Antibody swaps against a Bacillota redox disulfide domain protein

The target is the hybrid cluster protein-associated redox disulfide domain protein from Bacillota.

Target sequence: MYRKKNTNTLQRCLEEEIIMLKSILKKFEDMNDTVTQDMLVGDIVRLHPEVVDTLLAQGMHCLGCPSSQKESLANACMVHGLDPEKITTAVNVAIQANKQ

Starting antibody Fv, numbered sequentially along each chain: VH: EVQLVESGGGLVQPGGSLRLSCEASEITISEYNMNWVRQAPGKGLEWVSIIYANGYIKYADSVKGRFTISRDNSKNTMYLQMNSLRAEDTAVYYCARLERFDSRMFWGQGTLVTVSS VL: QSVLTQPPSVSAAPGQKVTISCSGSSSIIENYSISWYQQLPGTAPKLLIYDNNKRASGIPDRFSGSKSGTSATLGITGLQTGDEADYYCGTYDIGRNRAVFGGGTKLTVL

Co-folded model of the target and the binder:
Amino acid sequence: MYRKKNTNTLQRCLEEEIIMLKSILKKFEDMNDTVTQDMLVGDIVRLHPEVVDTLLAQGMHCLGCPSSQKESLANACMVHGLDPEKITTAVNVAIQANKQ
Amino acid sequence: EVQLVESGGGLVQPGGSLRLSCEASEITISEYNMNWVRQAPGKGLEWVSIIYANGYIKYADSVKGRFTISRDNSKNTMYLQMNSLRAEDTAVYYCARLERFDSRMFWGQGTLVTVSS
Amino acid sequence: QSVLTQPPSVSAAPGQKVTISCSGSSSIIENYSISWYQQLPGTAPKLLIYDNNKRASGIPDRFSGSKSGTSATLGITGLQTGDEADYYCGTYDIGRNRAVFGGGTKLTVL
């Protein structure tokens, strides 16, 4: 893996994109409480701490792992041998139950 | 200037109750994960409770069933209702604001709770 | 019982450098963001470092953070007598939905 000479500028661009993504995800939480398979696990658990127990119970044991946090829910499910649609449904059920 | 100001501490007998308040300025508390953290005299920091921005709540096992965290967004104030107080609950209680997307935690000045006969 | 372990005390002379360690399991130190707090005598904790190595606003660059393996480290250079304080590492344990703090390290500037 090669590093480019201008890594500081690239790193700032990536950090700014991460900040923008966090702002976009906050807006989705405010407008739509539905988790989708393409959301990152780290963002899901930060936006919806109530789903942590559900994810653990479904077999996603390493929620703190860097790989889990930086992966989409779909990819994390596949790495753990879990059905992405079943897990996404369970997560959204837990979100709705917390709203009541 | 952002401030978190705790109040409601005092001297209380075992089995008694107190309600702590944390009033915030310059920020909207419902946008943050708001915590209570306590520190017994001469001891370290012990997390007590959190109310997340979305309203989800968690407690430390040592206080579960006795303490209730809440907030009133119209007053920009978080509360900790402490019931069935014990001597081991004696501590300075800090209100702490945790960012939702990074590890920054900002602390108030604290309010002293003393549980003694 | 503390998940994060810190030495109970460290000391150094004014102008010197000191490091304070924060050790834990690999699942905690490697996976979670570590923050550092300064608590001057009789005061509330104050954020120094977040996300392992980022300084909080207003914190001078003689305070630094790093993380390697199962240990995180707070570094303080150019020690001043005003740096005498207790220092805590902390993290947020996502899997248990709770904050976790080290036991604290008393820094003495001799």
């Amino acid at each position: 893996m090669y590093r480019k000479k201008n890594t500081n500028t690239l790193q700032r661009c990536l950090e700014e994109e991460i900040i923008m993504l966090k702002s976009i995800l906050k807006k989705f939480e405010d407008m739509n409480d539905t988790v989708t398979q393409d959301m990152l696990v780290g963002d899901i658990v930060r936006l919806h701490p109530e789903v942590v127990d559900t994810l653990l119970a479904q077999g996603m044991h390493c929620l703190g792992c860097p790989s889990s946090q930086k992966e989409s829910l779909a990819n994390a499910c596949m790495v753990h041998g879990l059905d992405p649609e079943k897990i996404t449904t369970a997560v959204n059920v837990a979100i709705q139950a917390n709203k009541q | 200037e952002v401030q978190l100001v705790e109040s409601g501490g005092g001297l209380v007998q075992p089995g008694g109750s107190l309600r702590l308040s944390c009033e915030a300025s310059e920020i909207t508390i419902s946008e943050y994960n708001m915590n209570w953290v306590r520190q017994a005299p001469g001891k370290g920091l012990e997390w007590v409770s959190i109310i997340y921005a979305n309203g989800y709540i968690k407690y430390a096992d040592s206080v579960k069933g006795r303490f209730t965290i809440s907030r009133d967004n119209s007053k920009n104030t978080m509360y900790l209702q402490m019931n069935s107080l014990r001597a081991e609950d004696t501590a300075v209680y800090y209100c702490a604001r945790l960012e939702r997307f990074d590890s920054r935690m900002f602390w108030g000045q604290g309010t002293l709770v003393t549980v003694s006969s | 019982q503390s998940v994060l372990t810190q030495p109970p005390s460290v000391s150094a002379a004014p102008g010197q450098k000191v490091t304070i360690s924060c050790s834990g399991s690999s699942s905690i130190i490697e996976n979670y963001s570590i923050s550092w707090y300064q608590q001057l005598p009789g005061t509330a904790p104050k954020l120094l470092i977040y996300d392992n190595n980022k300084r909080a606003s207003g914190i001078p660059d003689r305070f630094s953070g790093s993380k390697s393996g199962t240990s995180a480290t707070l570094g303080i250079t150019g020690l001043q007598t005003g740096d005498e304080a207790d220092y805590y590492c902390g993290t947020y344990d996502i899997g248990r939905n709770r904050a976790v703090f080290g036991g604290g390290t008393k820094l003495t500037v001799l």

All structures and outcomes here are a model's predictions, and none has been checked by experiment.

What does heavy R100G, in CDR-H3, do to the starting design? Predicted binding is about the same. The arginine only grazes target R46 and L47, so it probably has little to lose in this pose. Glycine makes no lasting contact, and heavy F101 lets go of target L47. The starting design remains the running best.

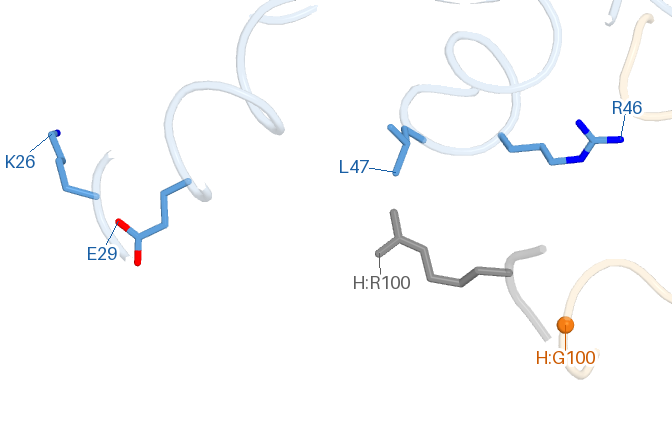
Heavy R100G beside target R46 and L47, with the old side chain gray, the new one orange and target residues blue. In every panel, a dashed line is a polar contact in that particular model; the discussion ignores those that don't recur across predictions.

What about heavy R100G/D102Y with light Y32I? This mutant underperforms in silico and is dropped. The model cannot place it reliably. Before the swaps, heavy D102 has no persistent contact, and light Y32, in CDR-L1, rests against target G64. Since R100G alone is neutral, suspicion falls on the other swaps or the combination.

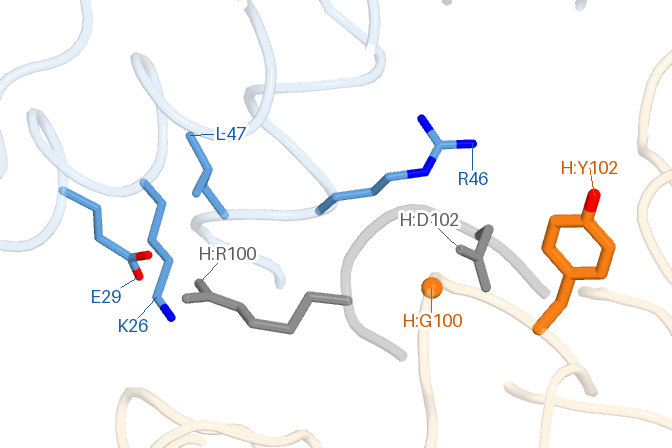
Heavy R100G/D102Y overlaid on the earlier pose, near target R46 and L47.

How does heavy N33D, in CDR-H1, fare? The modelled interaction gets much stronger, making this the running best. Neither asparagine nor aspartate holds onto the target, so the effect appears indirect. Heavy Y56 gains a hydrogen bond to target D53, and heavy K58 settles against the same residue. Heavy F101 leaves target L47, and light N31 nestles less closely against target G64. The new charge may reposition nearby loops, but the contacts do not show how.

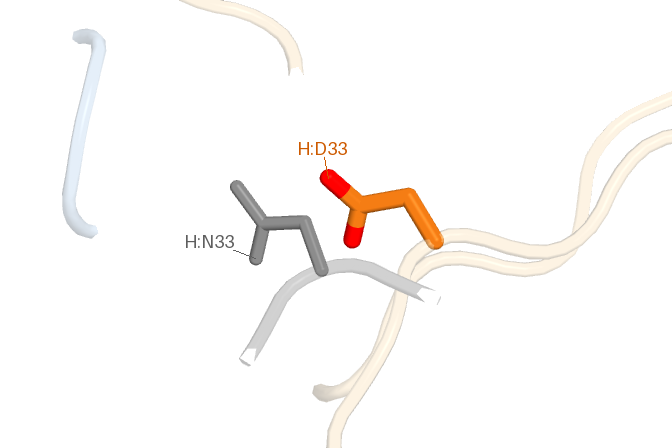
Heavy N33D, with no target residue near enough to draw.

What follows from light N97D, in CDR-L3? Predicted binding is far weaker, and the swap is discarded. The asparagine hydrogen-bonds to the backbone of target P49 and to D53 while touching V52. Aspartate still touches P49 and V52 but makes neither bond, and heavy K58 sits less snugly against target D53. Probably the site needs the amide's hydrogen-bond donor, and a negative charge beside D53 adds repulsion.

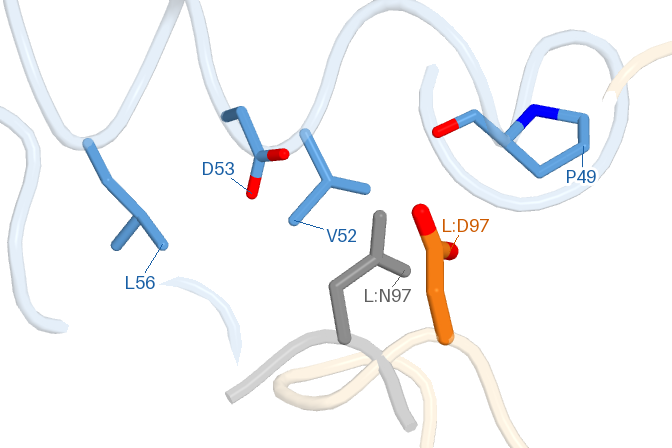
Light N97D with target P49, V52, D53 and L56.

Suppose CDR-H2 takes heavy Y56Q/K58Q? By the model, this mutant is much less likely to bind, and it is set aside with no dependable pose. Y56 lies across target P49, E50, D53 and N98 and hydrogen-bonds to D53, with which K58 forms a salt bridge. Glutamines offer neither a broad ring nor a positive charge. Either loss could matter, and this mutant cannot separate them.

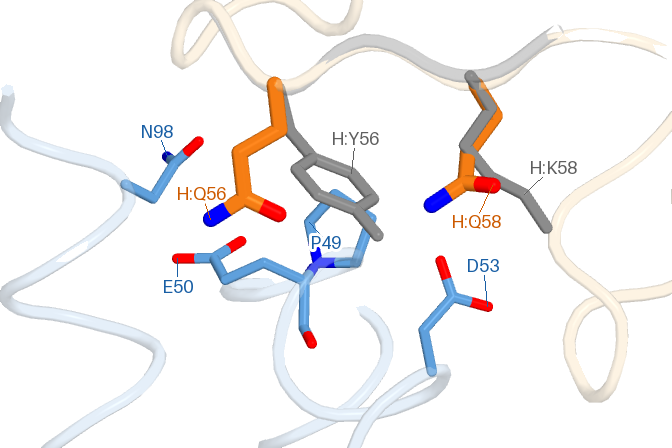
Heavy Y56Q/K58Q overlaid on the earlier pose, beside target P49, E50, D53 and N98.

What comes of heavy Y52F with light N31S/G95F? The modelled interface is about as good as before, so the running best stands. Heavy F52 meets target P49 just as tyrosine does. Light G95 only brushes target L56, whereas F95 reaches V41, V45, L63, G64 and Q69, and light I94 gains target R46. However, light S31 gives up asparagine's hydrogen bond to the target G64 backbone and its close fit with C65 and P66, while heavy K58 loosens against target D53. Gains and losses may cancel.

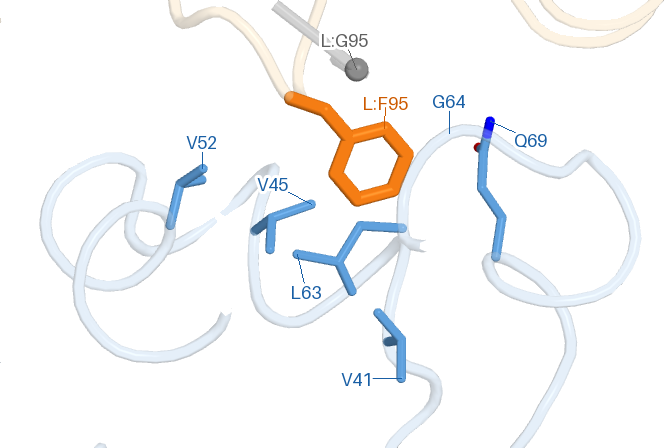
Light G95F, with the old binder overlaid on the new pose, among target V41, V45, L63, G64 and Q69.

And heavy Y52V/N54D, both in CDR-H2? The modelled interface deteriorates sharply, leaving no trustworthy pose, and neither swap is kept. Both original residues touch target P49, and N54 hydrogen-bonds to target E50. Valine may be too short to cover the proline, and aspartate would face a like charge at E50, though their separate effects are unknown.

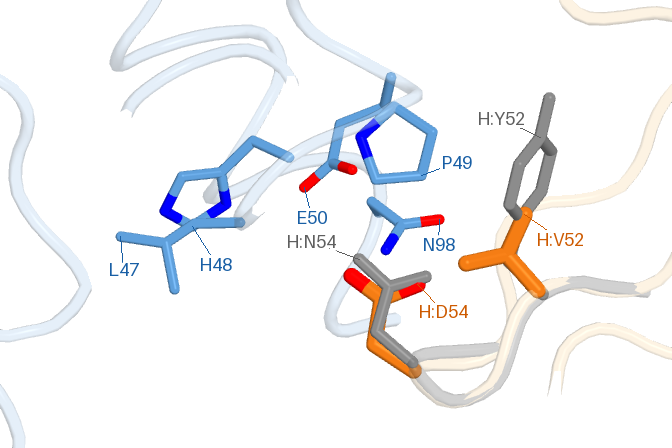
Heavy Y52V/N54D overlaid on the earlier pose, near target P49 and E50.

What does heavy R100L do? Predicted binding is weaker, so arginine stays. In the running best, R100 hydrogen-bonds to the backbone of target V45 and R46. Leucine's side chain cannot do this and merely skims V45, and heavy K58 also eases away from target D53. The neutral R100G came before N33D, when those bonds were absent, which suggests that the arginine's value depends on its surroundings.

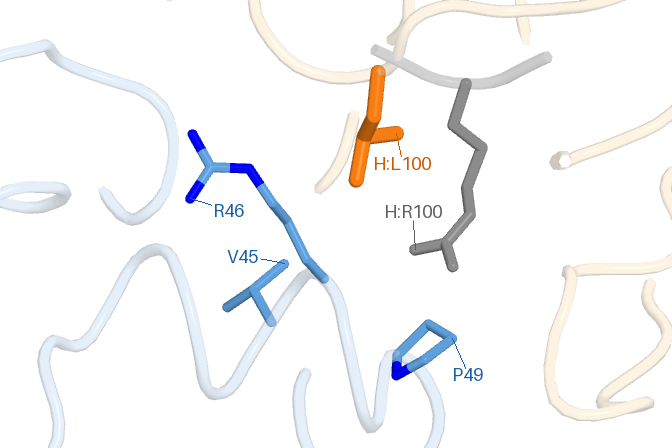
Heavy R100L with target V45, R46 and P49.

How does heavy F101L with light Y32F compare? It underperforms in silico and is not carried forward. Heavy F101, in CDR-H3, leans on target V45 and R46, but the smaller leucine scarcely reaches R46. Light F32 preserves tyrosine's contact with target G64, while heavy K58 fits less closely against target D53. The lost heavy-chain ring is the likelier cause, although it is not tested alone.

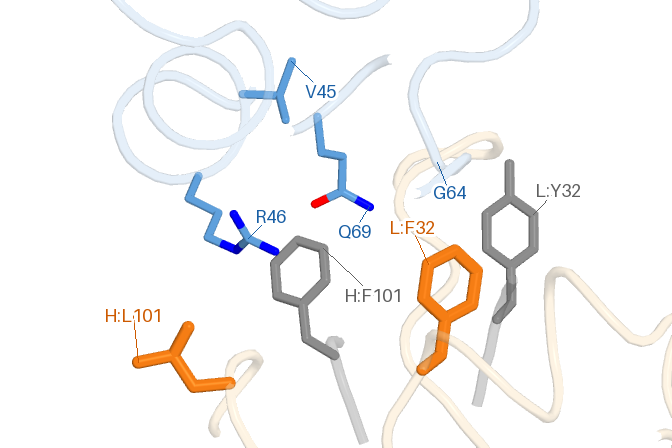
Heavy F101L and light Y32F with target V45, R46, G64 and Q69.

What happens with heavy Y52W/N54F and light N97K? Predicted binding is far weaker, and the mutant is dropped without a credible pose. The swaps remove both asparagines that hydrogen-bond around target P49, E50 and D53, and put larger side chains at all three positions. Crowding and lost bonds are plausible causes, but no single swap can be blamed.

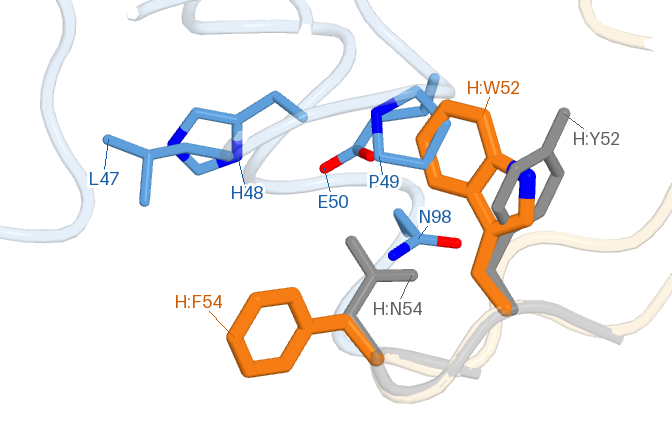
Heavy Y52W/N54F overlaid on the earlier pose, near target L47, P49 and E50.

How about heavy R100M with light Y32N/N97L? The modelled interaction gets weaker, and the running best is unchanged. Heavy M100 loses the bonds to the target V45 and R46 backbone, and light N32 hardly meets target G64. Light L97 retains only target V52, and heavy Y56 and K58 lose their polar links to target D53. New contacts appear, from heavy N54 to target L47, heavy F101 to target Q69 and light N31 to target C65, but they apparently do not compensate.

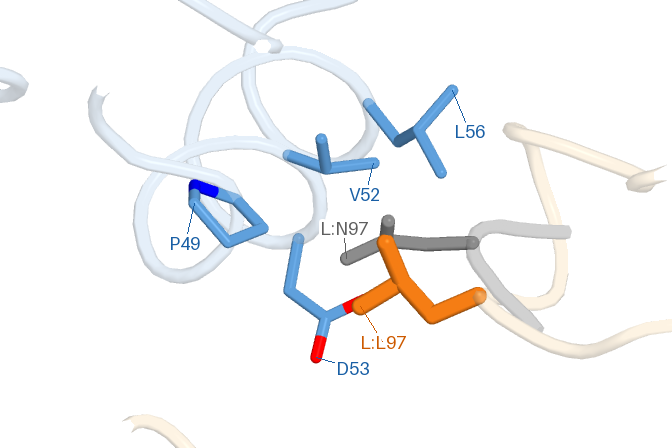
Light N97L with target P49, V52, D53 and L56.

What is the effect of heavy N54G with light N31G/Y32D? The model finds this mutant much less likely to bind and cannot settle on a pose, so it is discarded. It removes the side chains that bond heavy 54 to target E50 and light 31 to the target G64 backbone, and replaces the ring beside G64 with an acid. Loosening two parts of the interface at once may be too much.

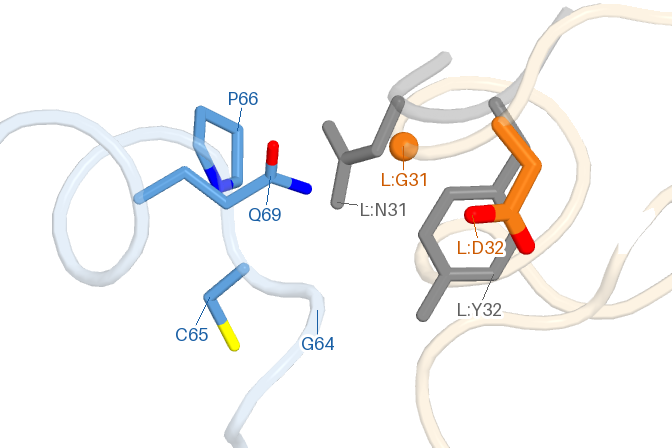
Light N31G/Y32D overlaid on the earlier pose, beside target G64, C65 and P66.

Where does heavy Y52F with light N31D/Y32N lead? It outperforms in silico and becomes the running best. Heavy F52 keeps its place on target P49. Light D31 touches target G64 and C65 without asparagine's hydrogen bond, and light N32 no longer holds G64. These contacts do not explain the gain, though they suggest that a ring at light 32 is dispensable.

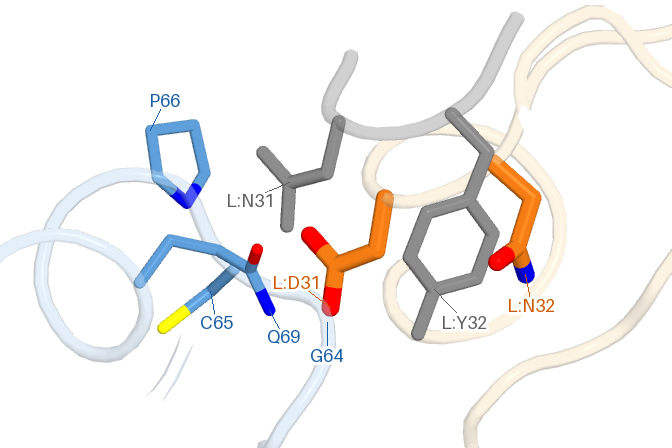
Light N31D/Y32N with target G64, C65, P66 and Q69.

What does light N97L do by itself on this background? The modelled interface deteriorates greatly, so asparagine stays. Leucine touches target P49 and V52 but cannot hydrogen-bond to the P49 backbone or to D53. Heavy N54 also loosens against target P49, as do heavy Y56 and K58 against target D53. Leucine is uncharged yet suffers as aspartate does, which points to the lost hydrogen bonds as the shared cause.

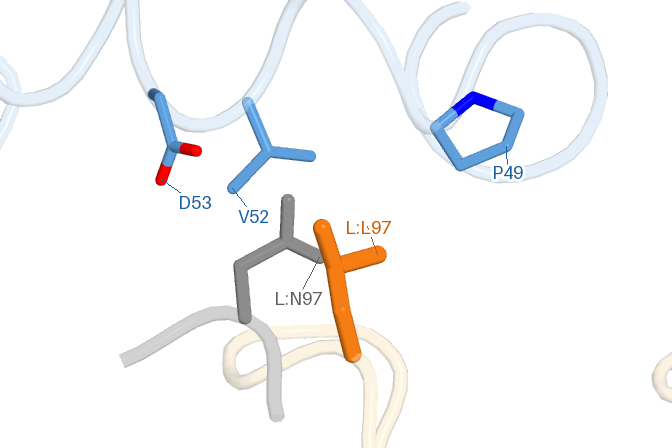
Light N97L with target P49, V52 and D53.

What results from heavy F52Y with light D31G? Predicted binding is stronger, and this mutant becomes the running best. Heavy Y52 still covers target P49, but the antibody sits differently. Light 31 leaves target G64 and C65, and its glycine backbone hydrogen-bonds to target R46 and Q69. Light S27 takes over G64 and C65, and light I94 gains target R46. Heavy N54 loosens against target P49, and heavy Y56 and K58 against target D53, though their polar links to D53 survive. Glycine may allow a closer approach, but neither swap is isolated, and glycine here also appears in an earlier mutant that fares badly.

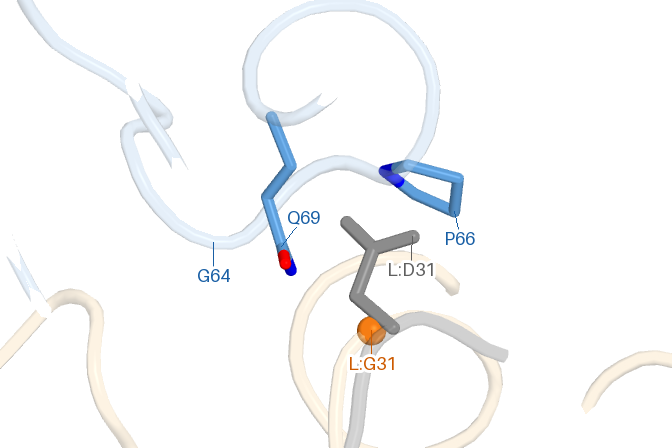
Light D31G, with the old binder overlaid on the new pose, near target G64, P66 and Q69.

This design, carrying heavy N33D and light N31G/Y32N, is the best overall. It far outperforms the start in silico, and its interface is modelled with confidence.

Final sequence: VH: EVQLVESGGGLVQPGGSLRLSCEASEITISEYDMNWVRQAPGKGLEWVSIIYANGYIKYADSVKGRFTISRDNSKNTMYLQMNSLRAEDTAVYYCARLERFDSRMFWGQGTLVTVSS VL: QSVLTQPPSVSAAPGQKVTISCSGSSSIIEGNSISWYQQLPGTAPKLLIYDNNKRASGIPDRFSGSKSGTSATLGITGLQTGDEADYYCGTYDIGRNRAVFGGGTKLTVL

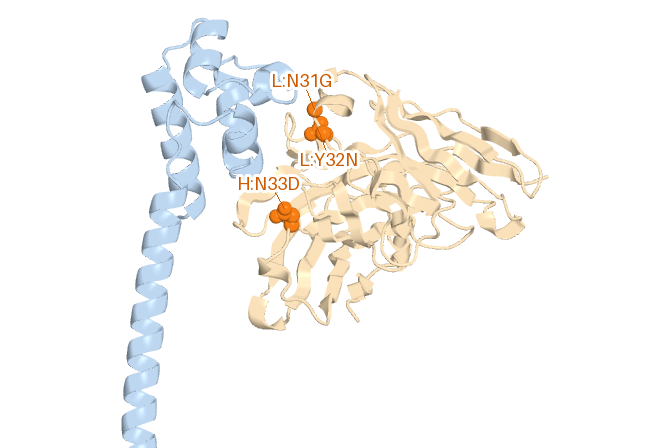
The whole final complex, with the target pale blue, the binder pale orange and side chains that differ from the start as orange spheres.

What, then, does this target want? The predictions favor hydrogen-bond donors and a positive charge around its helical P49, E50 and D53. The clearest case is asparagine at light 97, bonded to the target P49 backbone. Evidence from combined swaps also supports tyrosine or phenylalanine at heavy 52 over target P49, asparagine at heavy 54 for target E50, and heavy Y56 and K58 for target D53.

Near target V45 and R46, the predictions favor heavy R100 for backbone bonding and probably a ring at heavy 101, with light I94 adding nonpolar contact. Aspartate at heavy 33 brings a large predicted gain without a direct contact. CDR-L1 is more adaptable, and glycine at light 31 with asparagine at light 32 suits the final pose. The model argues against acids facing target E50 or D53, nonpolar replacements for light N97 or heavy R100, and stripping several hydrogen-bonding side chains at once.